# Mutations at a nanobody interface with an archaeal SCP2 domain

A methionine on one of the target's helices lay where the CDR loops of the starting nanobody converged. The target was an SCP2 domain-containing protein from a Thermoplasmata archaeon. All structures and binding effects described here came from computational prediction, not laboratory testing.

Target sequence: MKFPSQPWGDALRAAVNRDTEYADAARGWEGDILLRVTGDAVDAPAPGIHLDLANGQCRGARFVSDSRSTESEFVFEASAENWQRVLARQIDPVQAIMGGTLKVRGNMAKLLRFTRAARQLVHDVGSIPVE

Starting nanobody: QVQLVESGGGLVQPGGSLRLSCVDSRSIAGVFLMNWYRQAPGKERELVAALFLGVLPGYADSVKGRFTISRDNAKNTVYLQMRDLKPEDTAVYYCNLVDAVTNRRTPWGQGTQVTVSS

Modelled complex:
Amino acid sequence: MKFPSQPWGDALRAAVNRDTEYADAARGWEGDILLRVTGDAVDAPAPGIHLDLANGQCRGARFVSDSRSTESEFVFEASAENWQRVLARQIDPVQAIMGGTLKVRGNMAKLLRFTRAARQLVHDVGSIPVE
Amino acid sequence: QVQLVESGGGLVQPGGSLRLSCVDSRSIAGVFLMNWYRQAPGKERELVAALFLGVLPGYADSVKGRFTISRDNAKNTVYLQMRDLKPEDTAVYYCNLVDAVTNRRTPWGQGTQVTVSS
């Protein structure tokens, strides 16, 4: 599947919603996450996937063709190339964060209270075949 | 003020193992990113391992499969287990932590020397 795309979003939503470990770990979580692709050009659209996560369920995983005006509590950003490397498992997500090729914004103290949920979400993302 | 203390380094032969420790005087439960760096003589400090949210590890390609980062919140300690050590792993190793509330990094400690001699 291509990332980002609505089929990719649908696959992630299905994976999260069948993941009973995620459901347990994410009880009490309410917050959205934007997976944003940054472009090289000035004013380039920033396509992405907006995840609506609440109480152990993904209520939506919508493709956004231009996320520059999309507000989200948490934002993960990378170039298309770096997203492909991460999603194809050529580089760990944490290795990408370490090197600055995947940028994270949001309230880290909140995220730290849901570490099992974060682990399961990363696992579910990794389960999606990428071209 | 607060200063990390790295320890556990030493002289080992190629193929040997060491476990480095990094002790923080304050609780590490509020740390969202735990890092190990190394610096060889004449080179820049490089990031070799990180632990995100205390549960998601990441490694530089040069150490992947040989090094393992972990932590023990009860002891306020971050570990780097190093196996199958090679001469190119010779460096001073430093840890660095990032607080989840302040987003501030700890000051650099003195580090711990690892020497792998053939």
């Amino acid at each position: 599947m291509k990332f980002p795309s609505q089929p990719w979003g649908d696959a992630l939503r299905a994976a999260v919603n069948r993941d009973t470990e995620y459901a347990d770990a994410a009880r009490g979580w309410e917050g959205d996450i934007l997976l944003r692709v940054t472009g090289d050009a000035v004013d380039a659209p920033a396509p992405g996937i907006h995840l609506d996560l609440a109480n152990g369920q993904c209520r939506g995983a919508r493709f956004v063709s231009d996320s520059r005006s999309t507000e989200s509590e948490f934002v993960f950003e990378a170039s298309a190339e770096n997203w492909q490397r991460v999603l194809a498992r050529q580089i760990d997500p944490v290795q990408a964060i370490m090197g600055g090729t995947l940028k994270v914004r949001g309230n880290m103290a909140k995220l730290l209270r849901f570490t099992r949920a974060a682990r399961q979400l990363v696992h579910d993302v990794g389960s999606i075949p990428v071209e | 003020q607060v200063q990390l203390v790295e320890s556990g380094g030493g002289l080992v032969q190629p193929g040997g193992s060491l476990r480095l420790s990094c002790v923080d005087s304050r609780s590490i439960a509020g740390v969202f990113l735990m890092n190990w760096y190394r610096q060889a003589p004449g080179k820049e400090r490089e990031l070799v391992a990180a632990l995100f949210l205390g549960v998601l590890p990441g490694y530089a390609d040069s150490v992947k499969g040989r090094f393992t980062i972990s932590r023990d919140n009860a002891k306020n300690t971050v570990y780097l287990q190093m196996r199958d050590l090679k001469p190119e792993d010779t460096a001073v190793y430093y840890c660095n932590l990032v607080d989840a509330v302040t987003n501030r990094r700890t000051p650099w400690g003195q580090g711990t020397q690892v020497t792998v001699s053939s």

Numbering was sequential along each chain, with no antibody scheme applied. The methionine, target Met108, touched binder Phe32, Phe52 and Ala100. Nearby, binder Leu47 and Ala50 rested on target Met98, while framework Asp61 and Lys64 hydrogen-bonded to target Gln95. Each candidate was built from and compared with the working design, the best one up to that point.

## Phe52Leu and Leu53Phe

These CDR2 mutations made a far poorer predicted binder. Phe52 had packed against target Val94, Ile97 and Met108, and Leu53 against Leu111 and Leu112. The candidate could not be placed reliably on the target. Both positions stayed hydrophobic, suggesting that shape also mattered.

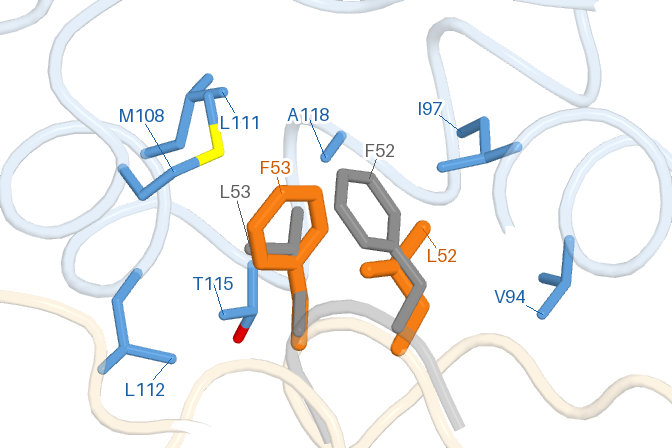
Phe52Leu and Leu53Phe near target Val94, Ile97, Met108, Leu111 and Leu112, with old side chains gray, new ones orange and target residues blue. These views use one predicted model apiece and draw its polar contacts as dashes; some don't hold up in repeat predictions, and the text doesn't count them.

## Phe52Tyr and Leu53Trp

Predicted binding was much weaker with this pair, and the binder's position was again uncertain. An added hydroxyl or a bulky indole may have fitted poorly against the same nonpolar surface.

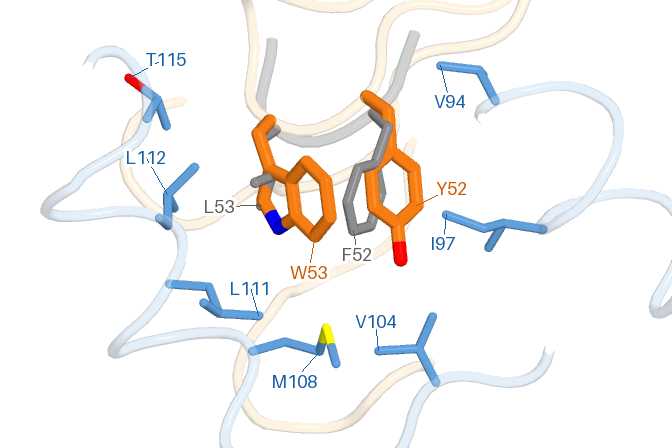
Phe52Tyr and Leu53Trp near target Val94, Ile97, Met108, Leu111 and Leu112.

## Val31Tyr and Gly58Met

Together these left predicted binding about the same, and neither was kept. CDR1 position 31 only grazed target Leu112 with either side chain. In CDR2, Met58 packed against target Asp92, Val94 and Gln95, which glycine had merely brushed. However, binder Phe52 lost its contact with Met108, and Lys64 its salt bridge to Asp92, possibly offsetting the gain.

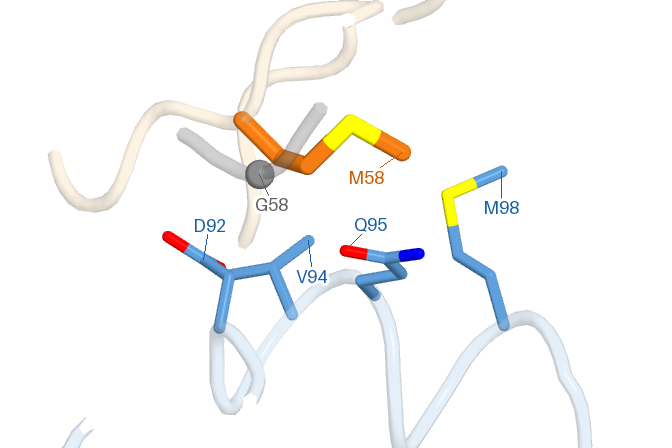
Gly58Met beside target Asp92, Val94, Gln95 and Met98.

## Phe52Leu, Pro57Trp, Gly58Pro and Ala100Ile

The modelled interface deteriorated sharply with this set, leaving no dependable arrangement. Besides removing the Phe52 ring, it shifted a proline along CDR2 near target Asp92 and Val94, which could have distorted the loop. It also enlarged CDR3 Ala100, previously seated against target Met108 and Ala109. No single cause could be identified.

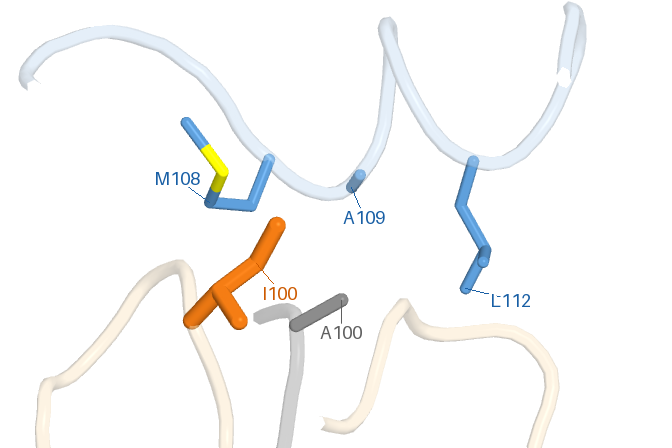
Ala100Ile near target Met108, Ala109 and Leu112, with the variant overlaid on the earlier design's pose.

## Val31Ile, Phe32Trp, Leu53Phe and Tyr59Leu

This candidate was predicted to bind far more weakly and had no trustworthy placement. CDR1 Phe32 had rested on target Met108, whereas Val31 and CDR2 Tyr59 had made only marginal contact. Leu53Phe recurred from the first candidate, making it a plausible but unproven cause.

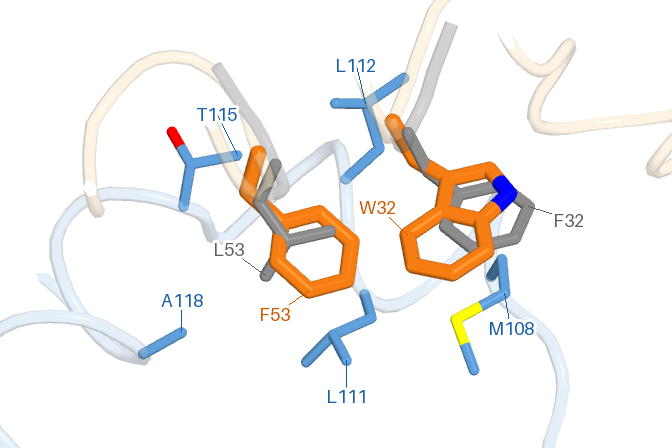
Phe32Trp and Leu53Phe near target Met108, Leu111 and Leu112.

## Leu53Ile, Pro57Leu, Tyr59His and Val101Ile

These mutations were predicted to impair binding severely, and the complex could not be modelled with confidence. Of the replaced residues, only Leu53 had packed firmly, against target Leu111 and Leu112. Isoleucine branches closer to the backbone and may have fitted differently, although losing Pro57 could also have loosened CDR2.

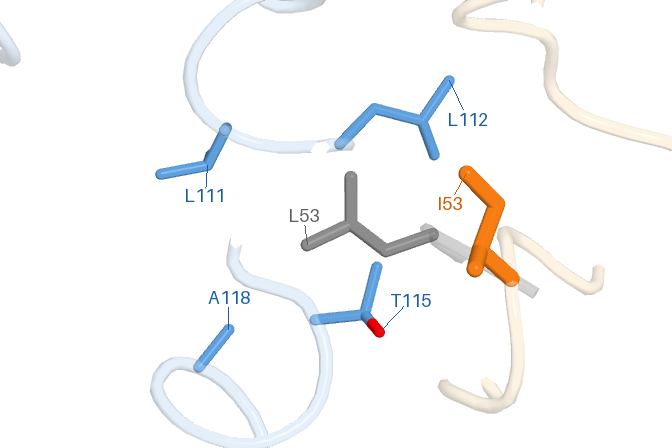
Leu53Ile near target Leu111 and Leu112, with the variant superimposed on the earlier design's pose.

## Phe32Pro and Gly58Lys

A much poorer predicted binder resulted, with no well-defined position on the target. Proline removed the ring lying on target Met108 and would restrict the CDR1 backbone. Lysine introduced charge near target Asp92, but also near nonpolar Val94 and Met98. Either mutation could have been responsible.

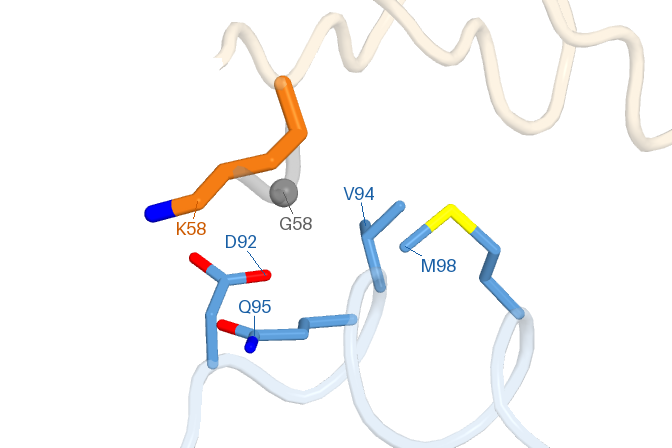
Gly58Lys near target Asp92, Val94, Gln95 and Met98.

## Gly30Asn and Val31Ala

Predicted binding was essentially unchanged by this CDR1 pair, so the starting sequence remained the working design. Both positions only skimmed target Leu112 before and after, consistent with a tolerant edge of the interface.

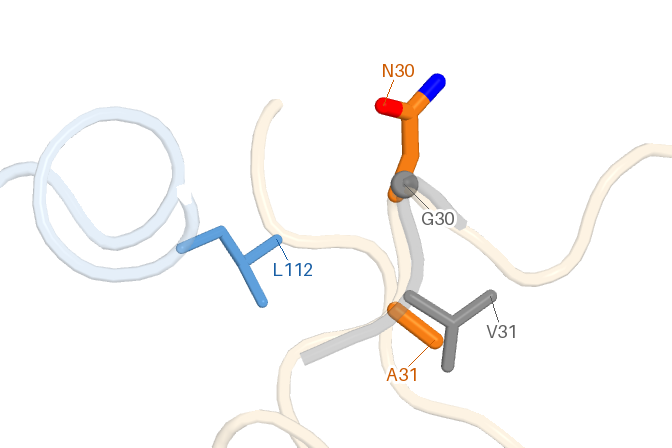
Gly30Asn and Val31Ala beside target Leu112.

## Ala29Leu and Phe52Tyr

The modelled interface deteriorated with these mutations, which were discarded. CDR1 position 29 stayed marginal to target Leu112. Tyr52 retained the packing on target Val94 and Ile97 but lost Met108. Its hydroxyl may have been unwelcome in these nonpolar surroundings, though an effect of Leu29 could not be excluded.

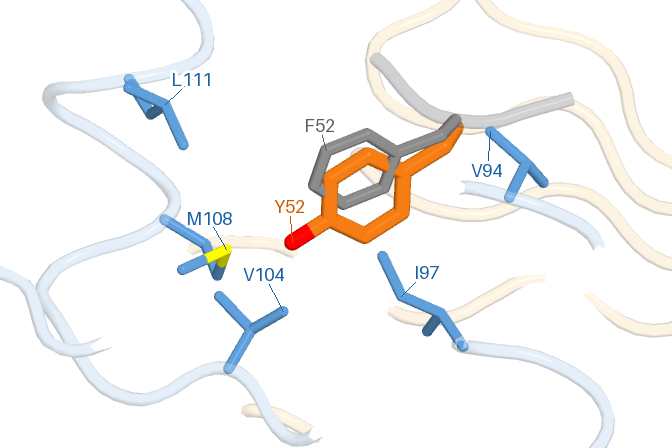
Phe52Tyr among target Val94, Ile97, Val104, Met108 and Leu111.

## Gly30Asn, Val31Ala, Ala50Met and Asn103Gly

This combination was a better predicted binder and became the working design. In CDR2, Ala50 had packed only on target Met98, whereas the longer, flexible Met50 also reached Val94. The backbone of binder Tyr59 gained a hydrogen bond to target Gln95. The improvement came despite the loss of contacts from binder Phe52 to Met108, Leu56 to Val122 and Lys64 to Asp92.

The CDR1 pair had been neutral by itself, and CDR3 position 103 made no consistent target contact. Added hydrophobic packing by Met50 was therefore the likeliest explanation.

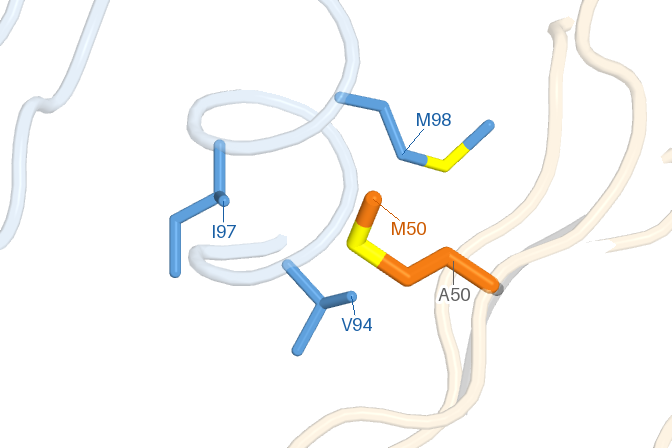
Ala50Met beside target Val94, Ile97 and Met98.

## Phe32Asn and Met50Arg

Predicted binding became far weaker with this pair, and no credible complex emerged. Phe32 had covered target Met108, and Met50 had covered Val94 and Met98. Polar and charged replacements probably suited these hydrophobic patches poorly, although their effects were not separated.

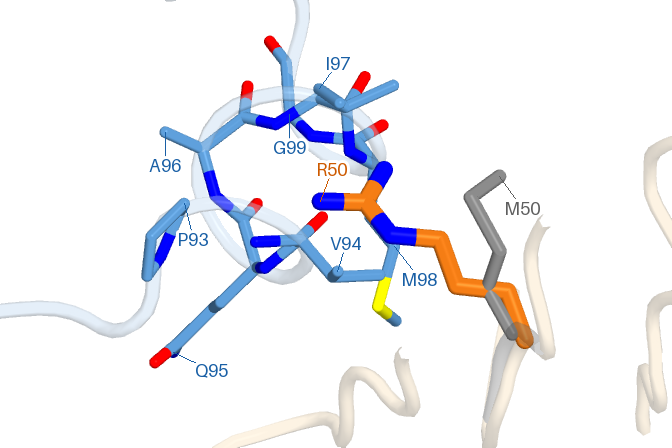
Met50Arg near target Val94, Gln95, Ile97 and Met98, with the variant laid over the earlier design's pose.

## Asn30Gly and Met50Ala

Reverting these positions was predicted to impair binding, so Asn30 and Met50 stayed. Ala50 only brushed target Val94 and Met98, and the Tyr59 backbone hydrogen bond disappeared. The return of the Leu56 contact with Val122 and the Lys64 salt bridge did not compensate. Since position 30 remained peripheral, the result supported Met50 as the main source of the earlier gain.

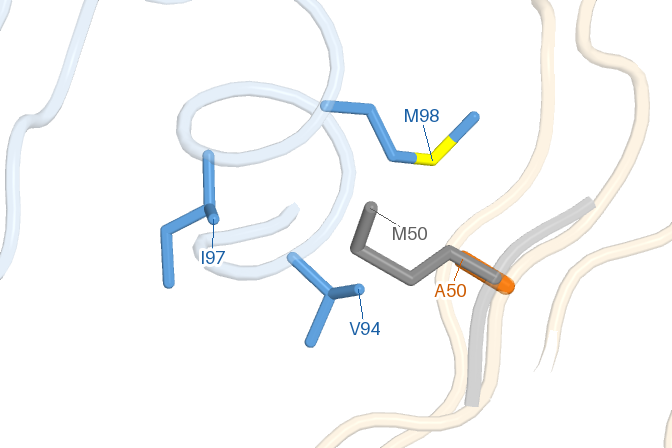
Met50Ala beside target Val94, Ile97 and Met98.

## Phe32Trp and Tyr59Ser

The modelled interface improved, and both mutations entered the working design. Phe32 had packed on target Met108 alone, while the larger indole of Trp32 extended to Leu112. Ser59 lacked the backbone hydrogen bond to target Gln95 and touched Gln95 and Met98 only lightly. Wider hydrophobic coverage by Trp32 was a reasonable explanation, but it was not isolated. Its earlier appearance in a much poorer candidate suggested that the accompanying mutations mattered.

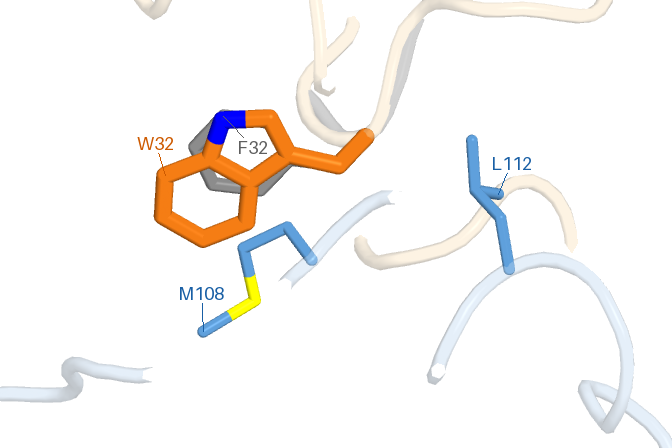
Phe32Trp beside target Met108 and Leu112.

## Gly58Phe and Ser59Thr

These CDR2 mutations gave a far poorer predicted binder that could not be positioned reliably. Both original residues had sat lightly against the target, Gly58 near Asp92, Val94 and Met98, and Ser59 near Gln95 and Met98. A rigid ring may have crowded a space that had earlier accepted flexible methionine, but Thr59 could also have contributed.

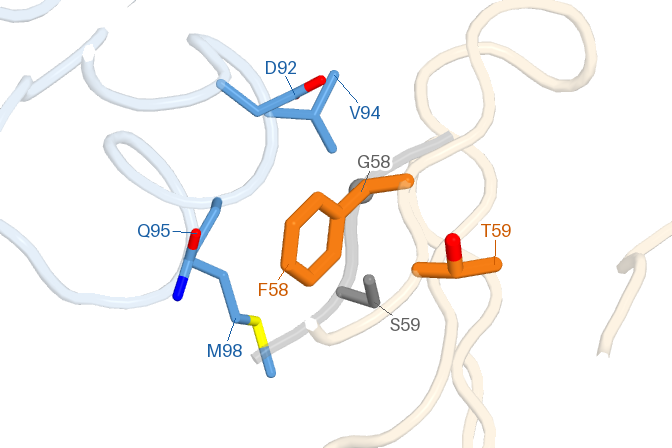
Gly58Phe and Ser59Thr near target Asp92, Val94, Gln95 and Met98.

## Asn30Ser, Trp32Phe, Leu56Phe and Ser59Tyr

Predicted binding was weaker with this set, and it was not adopted. CDR2 Phe56 added target Ala118 and Val122 to the Arg119 contact made by leucine, Tyr59 regained its backbone hydrogen bond, and position 30 stayed marginal. Phe32, however, no longer reached target Leu112. That loss may have outweighed the additions, in keeping with a benefit from Trp32.

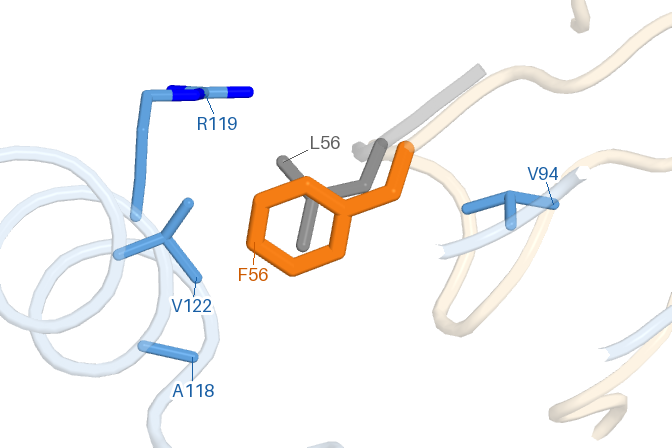
Leu56Phe near target Ala118, Arg119 and Val122.

## Final design

The best design carried Gly30Asn, Val31Ala, Phe32Trp, Ala50Met, Tyr59Ser and Asn103Gly. It was a far better predicted binder than the starting nanobody, and its interface was modelled with confidence.

Final sequence: QVQLVESGGGLVQPGGSLRLSCVDSRSIANAWLMNWYRQAPGKERELVAMLFLGVLPGSADSVKGRFTISRDNAKNTVYLQMRDLKPEDTAVYYCNLVDAVTGRRTPWGQGTQVTVSS

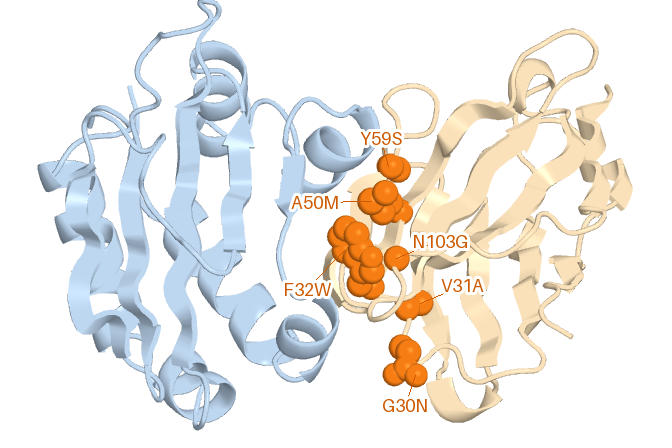
The whole final complex, with the target pale blue, the binder pale orange and side chains that differ from the start shown as orange spheres.

## What the target wanted from a binder

The predictions favored close hydrophobic coverage of the target's helices. Binder position 32 did best with a large aromatic spanning target Met108 and Leu112, and position 50 with a long, flexible, nonpolar side chain across Val94 and Met98. Phe52 on target Val94 and Ile97, and Leu53 on Leu111 and Leu112, appeared worth preserving: every candidate altering either was a poorer predicted binder, although neither was mutated alone.

Binder Leu47 on target Met98, Val55 on Thr115, Leu56 on Arg119, and Ala100 on Met108, Ala109 and Leu112 completed the packing, while Asp61 hydrogen-bonded to Gln95. Positions 30 and 31 were tolerant, and the Lys64 salt bridge and position 59 hydrogen bond seemed dispensable.

With the caveat that mutations came in groups, the predictions argued against polar residues or proline at position 32, charge or a return to alanine at 50, reshaping of 52 and 53, and proline, lysine or phenylalanine at 58.